The target is a bacterial UBP-type domain-containing protein: MTCEHLNNLIVENLISKAAYPIFRCEECIKINSRWVHLRICQTCGKMLCCDSSKHQHARRHYEATNHAVVSSAELGELWLWCFADEQGKEY

The starting nanobody, numbered sequentially rather than by an antibody scheme: QLQLVESGGGLVQAGGSMRLSCAASGSISGRIMGWHRQAPGKQRELVAAIGNGVTVYDDSVKGRFTISRDNTKNTVYLQMNSLKVEDTAVYYCARKRIVGNGSEYYWGQGTQVTVSS

Modelled complex:
Amino acid sequence: MTCEHLNNLIVENLISKAAYPIFRCEECIKINSRWVHLRICQTCGKMLCCDSSKHQHARRHYEATNHAVVSSAELGELWLWCFADEQGKEY
Amino acid sequence: QLQLVESGGGLVQAGGSMRLSCAASGSISGRIMGWHRQAPGKQRELVAAIGNGVTVYDDSVKGRFTISRDNTKNTVYLQMNSLKVEDTAVYYCARKRIVGNGSEYYWGQGTQVTVSS
Repeated sequence: MTCEHLNNLIVENLISKAAYPIFRCEECIKINSRWVHLRICQTCGKMLCCDSSKHQHARRHYEATNHAVVSSAELGELWLWCFADEQGKEY
Repeated sequence: QLQLVESGGGLVQAGGSMRLSCAASGSISGRIMGWHRQAPGKQRELVAAIGNGVTVYDDSVKGRFTISRDNTKNTVYLQMNSLKVEDTAVYYCARKRIVGNGSEYYWGQGTQVTVSS
């Protein structure tokens, strides 16, 4: 694994889905759109829709902010994804 | 491709215990593994997942079920205690890997667990 963004993350410091009272894409609700699966930005904590979703808000968020790493917000999906390096890490 | 074979299911009385095993055809060390179940007429649902030192449980089984692994035997376990009739389902072992920015699931054939009152 050579991705600096992933290698600098400590699992105990990850922004966890347990901190969220409801699971929704924060951008989709502004436009009354739906999502497929959810991701959590590990830089700012925004919960945003995945690349299989119509609007791909997690990817657009990376493109706008350079926040490179998301986690899956789906139960039992214990992994991270780096948009910048297109690499994953299972935890 | 990784093959998964479940065993240990059967008939058990409510309040009883049962241990499921999932033998993998290759190394599971460092890999996300899980147990799912599907009751008749219902969607397959997560029961538990295990990663690198992290475990996750569905709320309906928390405190009653324990997922564990033995990497030297390439085996994942599900210890089920205080079983209820609503735990009746086919239980599937899963390899849950990241592929791109999503998940790919590899499933076993399943083992039936039937809890009688």

All structures and outcomes described here came from computation, and none was measured in the laboratory.

## Design 1: Asp58 to Tyr

Replacing Asp58 with Tyr in the binder's CDR2 left predicted affinity about the same. Both side chains only grazed target Leu75, so the aromatic ring added no real packing. The starting nanobody remained the parent, the best design so far and the basis for the next.

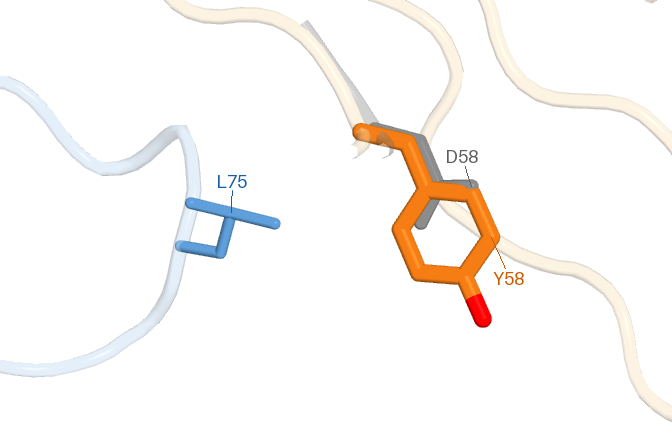
Asp58 to Tyr near target Leu75, with the old side chain gray, the new one orange and target residues blue. The close-ups each come from a single predicted structure, whose polar contacts are dashed; the description keeps to bonds found in a majority of the models.

## Design 2: Gly100 to Arg, Gly102 to Asp

With Gly100 to Arg and Gly102 to Asp in CDR3, the modelled interface held steady. Arg100, like the glycine, hardly met target Trp81. Asp102 formed a salt bridge with target Arg39, but the pair brought no net gain and was dropped.

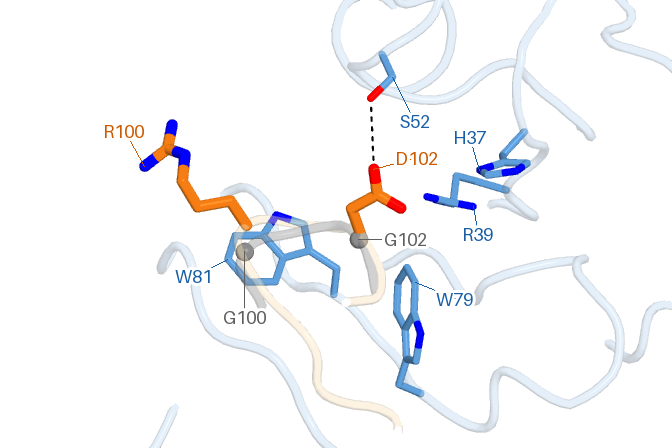
Gly102 to Asp and Gly100 to Arg, with target His37, Arg39, Ser52, Trp79 and Trp81.

## Design 3: Tyr105 to His

Tyr105 to His, in CDR3, made little difference to predicted affinity. The hydrogen bond from this position to target Glu77 disappeared, while binder Lys96 traded its bond to the target Gly76 backbone for a salt bridge with Glu77. Gains and losses around the loop may have cancelled.

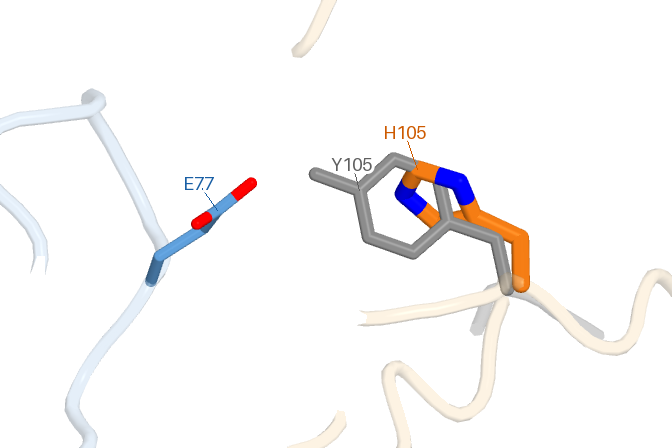
Tyr105 to His beside target Glu77.

## Design 4: Asn101 to Gly

The modelled interface was neither better nor worse after Asn101 to Gly in CDR3. Glycine gave up a hydrogen bond to target Asp51 and packing against Asp51 and Trp81, but kept the backbone hydrogen bond to target Arg39. The asparagine side chain apparently contributed little overall.

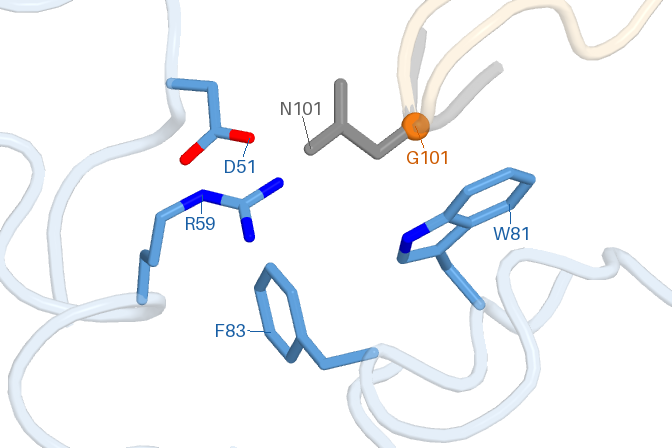
Asn101 to Gly among target Asp51, Arg59, Trp81 and Phe83.

## Design 5: Ser103 to Tyr

Predicted affinity decreased with Ser103 to Tyr in CDR3. The small serine had hydrogen-bonded to target Glu77 and Trp79. Tyrosine lay against both but bonded only to Glu77, and binder Tyr105 lost its own bond to that glutamate. The site seemed to suit a compact hydroxyl side chain better than a ring.

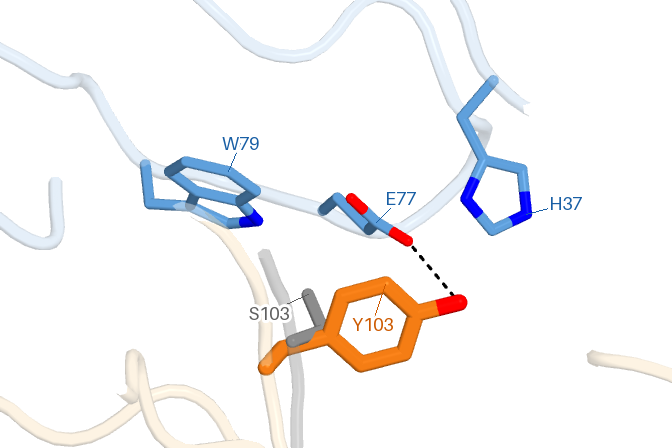
Ser103 to Tyr with target His37, Glu77 and Trp79.

## Design 6: Ala49 to Tyr, Asn52 to Leu

When Ala49 to Tyr and Asn52 to Leu were combined in CDR2, the modelled interface deteriorated sharply. In the parent, Ala49 rested against target Gly76, and Asn52 made packing contact and a backbone-to-backbone hydrogen bond with target Tyr91. The variant could not be placed reliably, and this design alone could not show which replacement was responsible.

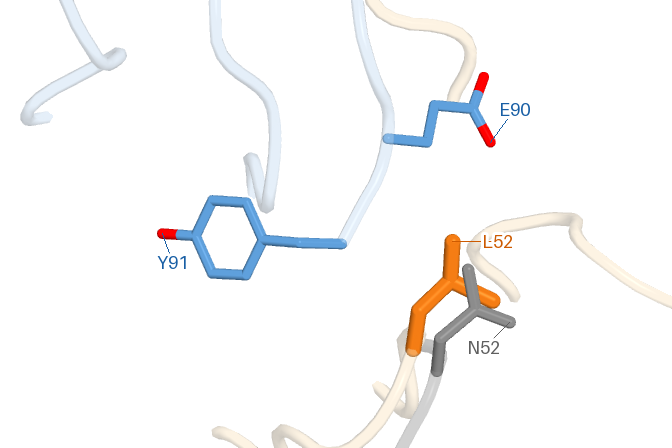
Asn52 to Leu near target Glu90 and Tyr91, with the variant overlaid on the parent's pose.

## Design 7: Ala49 to Asn

Ala49 to Asn alone caused a large decrease in predicted affinity, with no dependable binding geometry. The alanine methyl had sat against target Gly76, which offers only backbone, so there was probably little room for a larger, polar group. Crowding could also explain the preceding result with tyrosine.

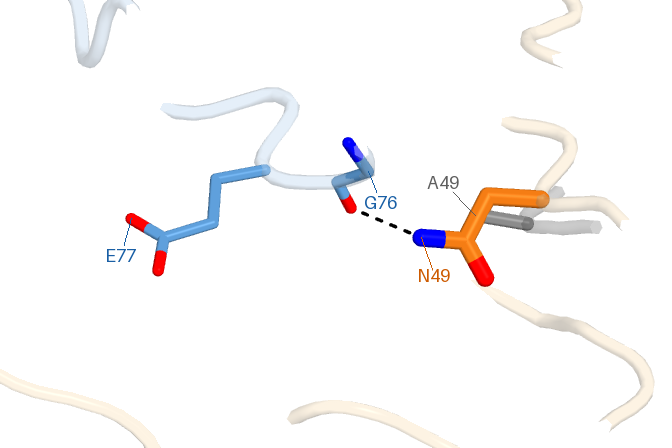
Ala49 to Asn beside target Gly76 and Glu77.

## Design 8: Arg31 to His, Gly102 to Glu

With Arg31 to His in CDR1 and Gly102 to Glu in CDR3, the modelled interface improved. Position 31 only brushed target Glu90 before and after. Glu102, replacing a glycine with scant contact, formed a salt bridge with target Arg39 and hydrogen bonds to target His37 and Ser52. Elsewhere, binder Arg95 lost its salt bridge to Glu90.

Glutamate is one methylene longer than the aspartate of design 2, which may have let it reach the extra partners, although neither replacement was tested alone. Both passed into the new parent.

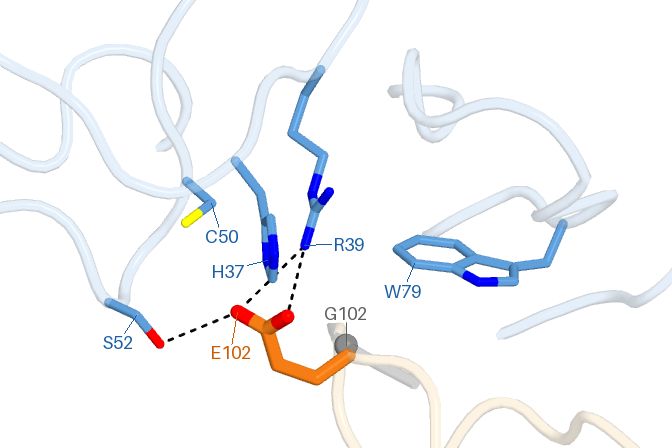
Gly102 to Glu among target His37, Arg39, Cys50, Ser52 and Trp79.

## Design 9: Gly51 to Ile, Arg97 to Ile

Gly51 to Ile in CDR2, together with Arg97 to Ile in CDR3, decreased predicted affinity steeply. Binder Gly51 had only skimmed target Leu78 and Tyr91, and Arg97 had scarcely reached target Glu90. Such light contacts did not explain why the variant lacked a trustworthy pose.

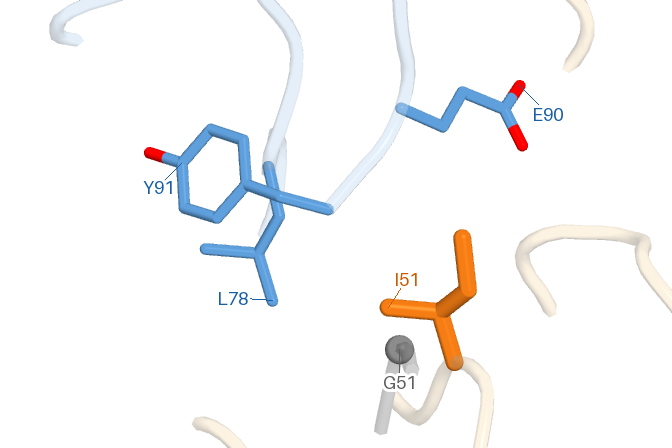
Gly51 to Ile near target Leu78, Glu90 and Tyr91.

## Design 10: Gly51 to Val

The single replacement Gly51 to Val made the modelled interface deteriorate severely, again leaving the binder's placement uncertain. A change at this position was therefore enough to do the damage. Valine and isoleucine both branch close to the backbone, and may have crowded the site or opposed a conformation that glycine allows.

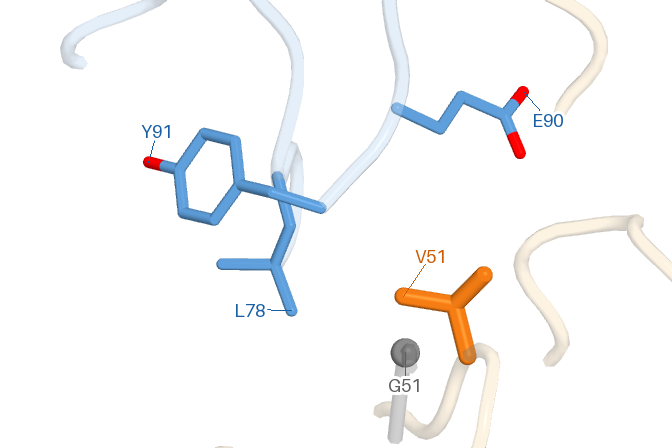
Gly51 to Val near target Leu78, Glu90 and Tyr91.

## Design 11: Gly30 to Asn, Ile32 to Lys

After Gly30 to Asn and Ile32 to Lys in CDR1, predicted affinity decreased greatly, and no reliable complex emerged. Gly30 had been peripheral, whereas Ile32 had nestled against target Leu78, Trp79 and Glu90. Putting a charge into that largely hydrophobic contact was a plausible cause, though losing the glycine may also have mattered.

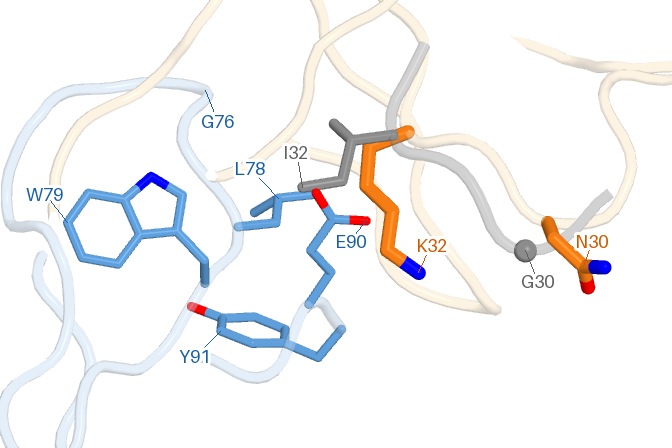
Ile32 to Lys and Gly30 to Asn, with target Leu78, Trp79, Glu90 and Tyr91.

## Design 12: Lys96 to Gln

Lys96 to Gln, in CDR3, increased predicted affinity. Glutamine preserved the hydrogen bond to the backbone of target Gly76, and added packing against target Glu77 and a hydrogen bond to target Trp79. A neutral amide can both donate and accept hydrogen bonds and is cheaper to bury than a charge, which may have suited this site. Although binder Tyr105 lost its bond to Glu77, this design became the parent.

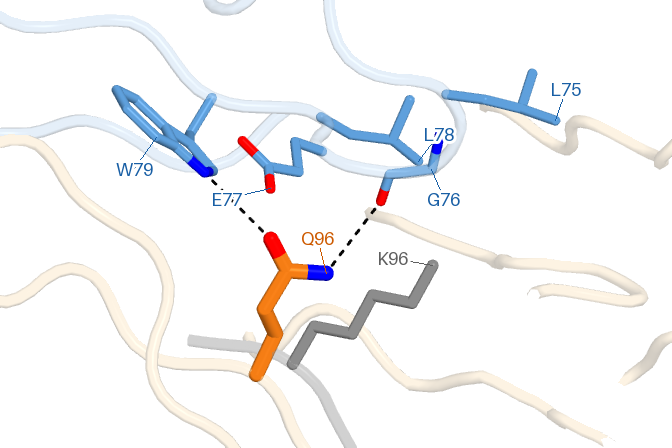
Lys96 to Gln along target residues Leu75 through Trp79.

## Design 13: Val54 to Met, Ser103 to Phe

Pairing Val54 to Met in CDR2 with Ser103 to Phe brought a large deterioration of the modelled interface. Met54 kept contact with target Tyr91 but lost Leu78. Phe103, lacking a hydroxyl, lay against target Glu77 and Trp79 without hydrogen bonding. The bonds from binder Gln96 to Trp79 and from binder Glu102 to target His37 also vanished. This echoed design 5, but Met54 may have shared the blame.

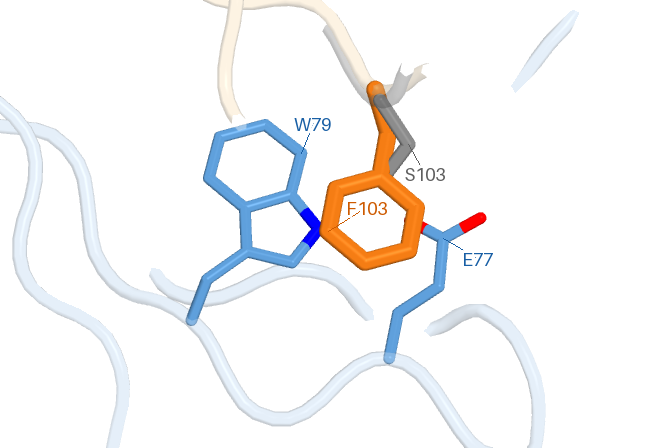
Ser103 to Phe beside target Glu77 and Trp79.

## Design 14: Gln96 to Leu

Predicted affinity was essentially unchanged by Gln96 to Leu. Leucine gave up the hydrogen bonds to target Gly76 and Trp79 but packed against Glu77 and Trp79. Nonpolar contact apparently compensated, consistent with a site that accepts uncharged side chains of this size. The parent kept Gln96.

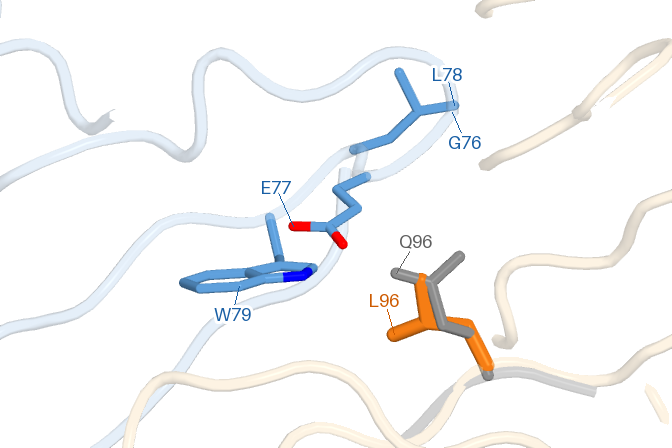
Gln96 to Leu with target Gly76, Glu77, Leu78 and Trp79.

## Design 15: Asn101 to Asp

With Asn101 to Asp, the modelled interface improved. Aspartate retained the backbone hydrogen bond to target Arg39 and added a salt bridge with it. It also bonded to the backbone of target Asp51, and its packing spread to target Cys50 and Phe83, while binder Glu102 settled against target His37 and Cys50. These gains presumably outweighed repulsion from the nearby negative charge of Asp51. Asp101 was carried forward.

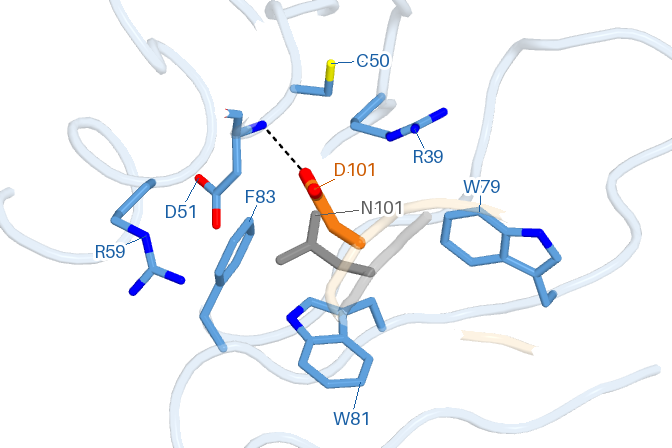
Asn101 to Asp among target Arg39, Cys50, Asp51, Trp81 and Phe83.

## Design 16: Val56 to Trp, Gly100 to Phe

Val56 to Trp in CDR2 and Gly100 to Phe together decreased predicted affinity. Valine had touched target Leu75 and Leu78, whereas tryptophan touched Leu75 and Gly76, and the binder's framework Leu46 shifted from Leu75 to Gly76. Phe100 hardly engaged target Trp81. The bulky indole may have disturbed a close aliphatic fit, but its effect was not isolated.

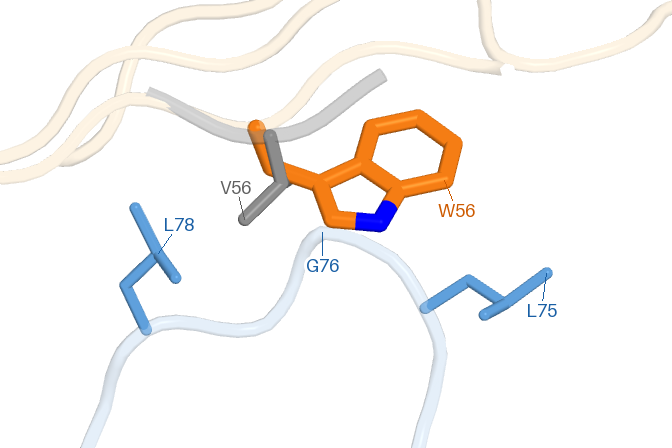
Val56 to Trp with target Leu75, Gly76 and Leu78.

## Design 17: Ile32 to Phe, Gly100 to Ala

Following Ile32 to Phe and Gly100 to Ala, the modelled interface deteriorated drastically, and the pose became unreliable. Position 100 had tolerated arginine in design 2, so suspicion fell on Phe32, without proof. Taken with design 11, this suggested that the surface formed by target Leu78, Trp79 and Glu90 favored isoleucine's shape as well as its hydrophobicity.

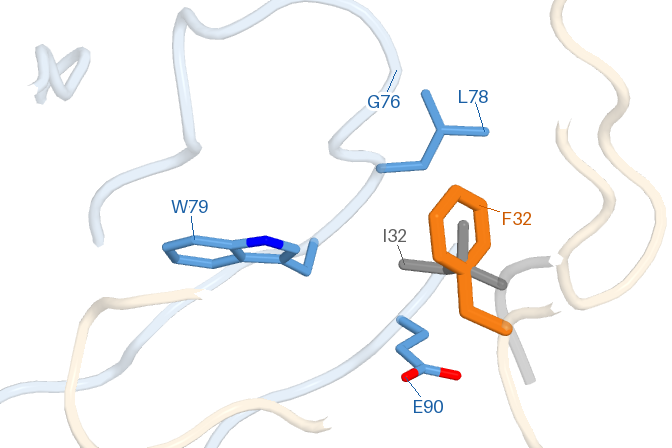
Ile32 to Phe near target Gly76, Leu78, Trp79 and Glu90.

## Design 18: Gly100 to Arg, Ser103 to Thr

Combining Gly100 to Arg with Ser103 to Thr led to a decrease in predicted affinity. Arg100 stayed at the margin of target Trp81. Thr103 hydrogen-bonded to target Glu77 and Trp79, but binder Gln96 lost its bond to Trp79, and binder Val56 its contact with target Leu78. Even an extra methyl at 103 may have been too much, though a role for Arg100 could not be excluded.

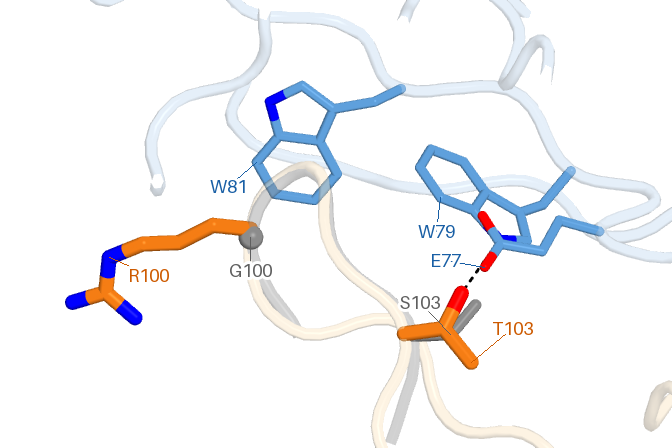
Ser103 to Thr and Gly100 to Arg, with target Glu77, Trp79 and Trp81.

## Design 19: Asn52 to Met, Asp101 to Met

With Asn52 to Met and Asp101 to Met, the modelled interface deteriorated. Met52 kept the backbone bond to target Tyr91 and added packing there and against Glu90. Met101 lay against target Asp51, Trp79, Trp81 and Phe83 but could not form the salt bridge to Arg39. That loss was a likely cause, although the two replacements were not separated.

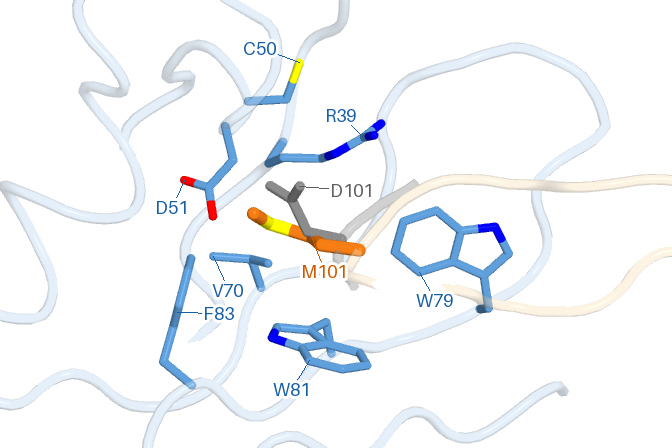
Asp101 to Met among target Arg39, Asp51, Trp79, Trp81 and Phe83.

## What the target wants from a binder

The best overall was design 15, which carried Arg31 to His, Lys96 to Gln, Asn101 to Asp and Gly102 to Glu. Its interface was modelled with confidence, and its predicted affinity was far above that of the starting nanobody.

Its sequence: QLQLVESGGGLVQAGGSMRLSCAASGSISGHIMGWHRQAPGKQRELVAAIGNGVTVYDDSVKGRFTISRDNTKNTVYLQMNSLKVEDTAVYYCARQRIVGDESEYYWGQGTQVTVSS

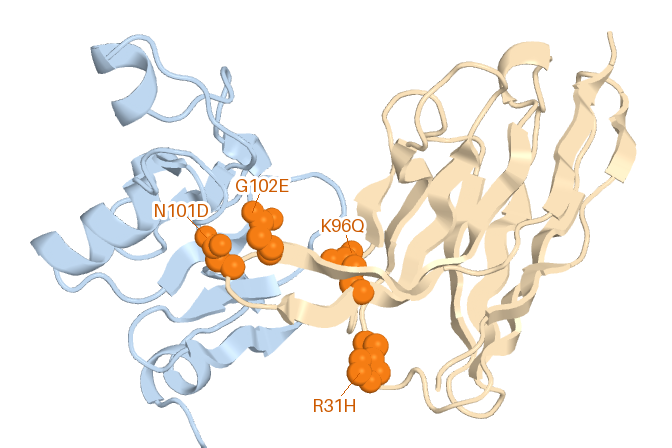
The final complex, with the target pale blue, the binder pale orange and side chains that differ from the start as orange spheres.

The predictions favored acidic side chains at binder positions 101 and 102, both paired with target Arg39, with Glu102 also reaching target His37 and Ser52. Beside target Glu77 and Trp79, they favored an uncharged glutamine or leucine at 96 and a small serine at 103. The binder's aliphatic Ile32, Leu46, Val54 and Val56 covered the target stretch from Leu75 to Trp79. Binder Ile98, never varied, lay across target Trp79, Trp81 and Gly88 through Glu90, and the backbone of binder Asn52 paired with target Tyr91.

The predictions argued most clearly against enlarging binder Ala49, Gly51 or Ser103. Paired replacements also cautioned against lysine or phenylalanine at 32, bulkier residues at 54 and 56, and methionine in place of Asp101. Larger side chains at the peripheral positions 58 and 100 showed no predicted benefit.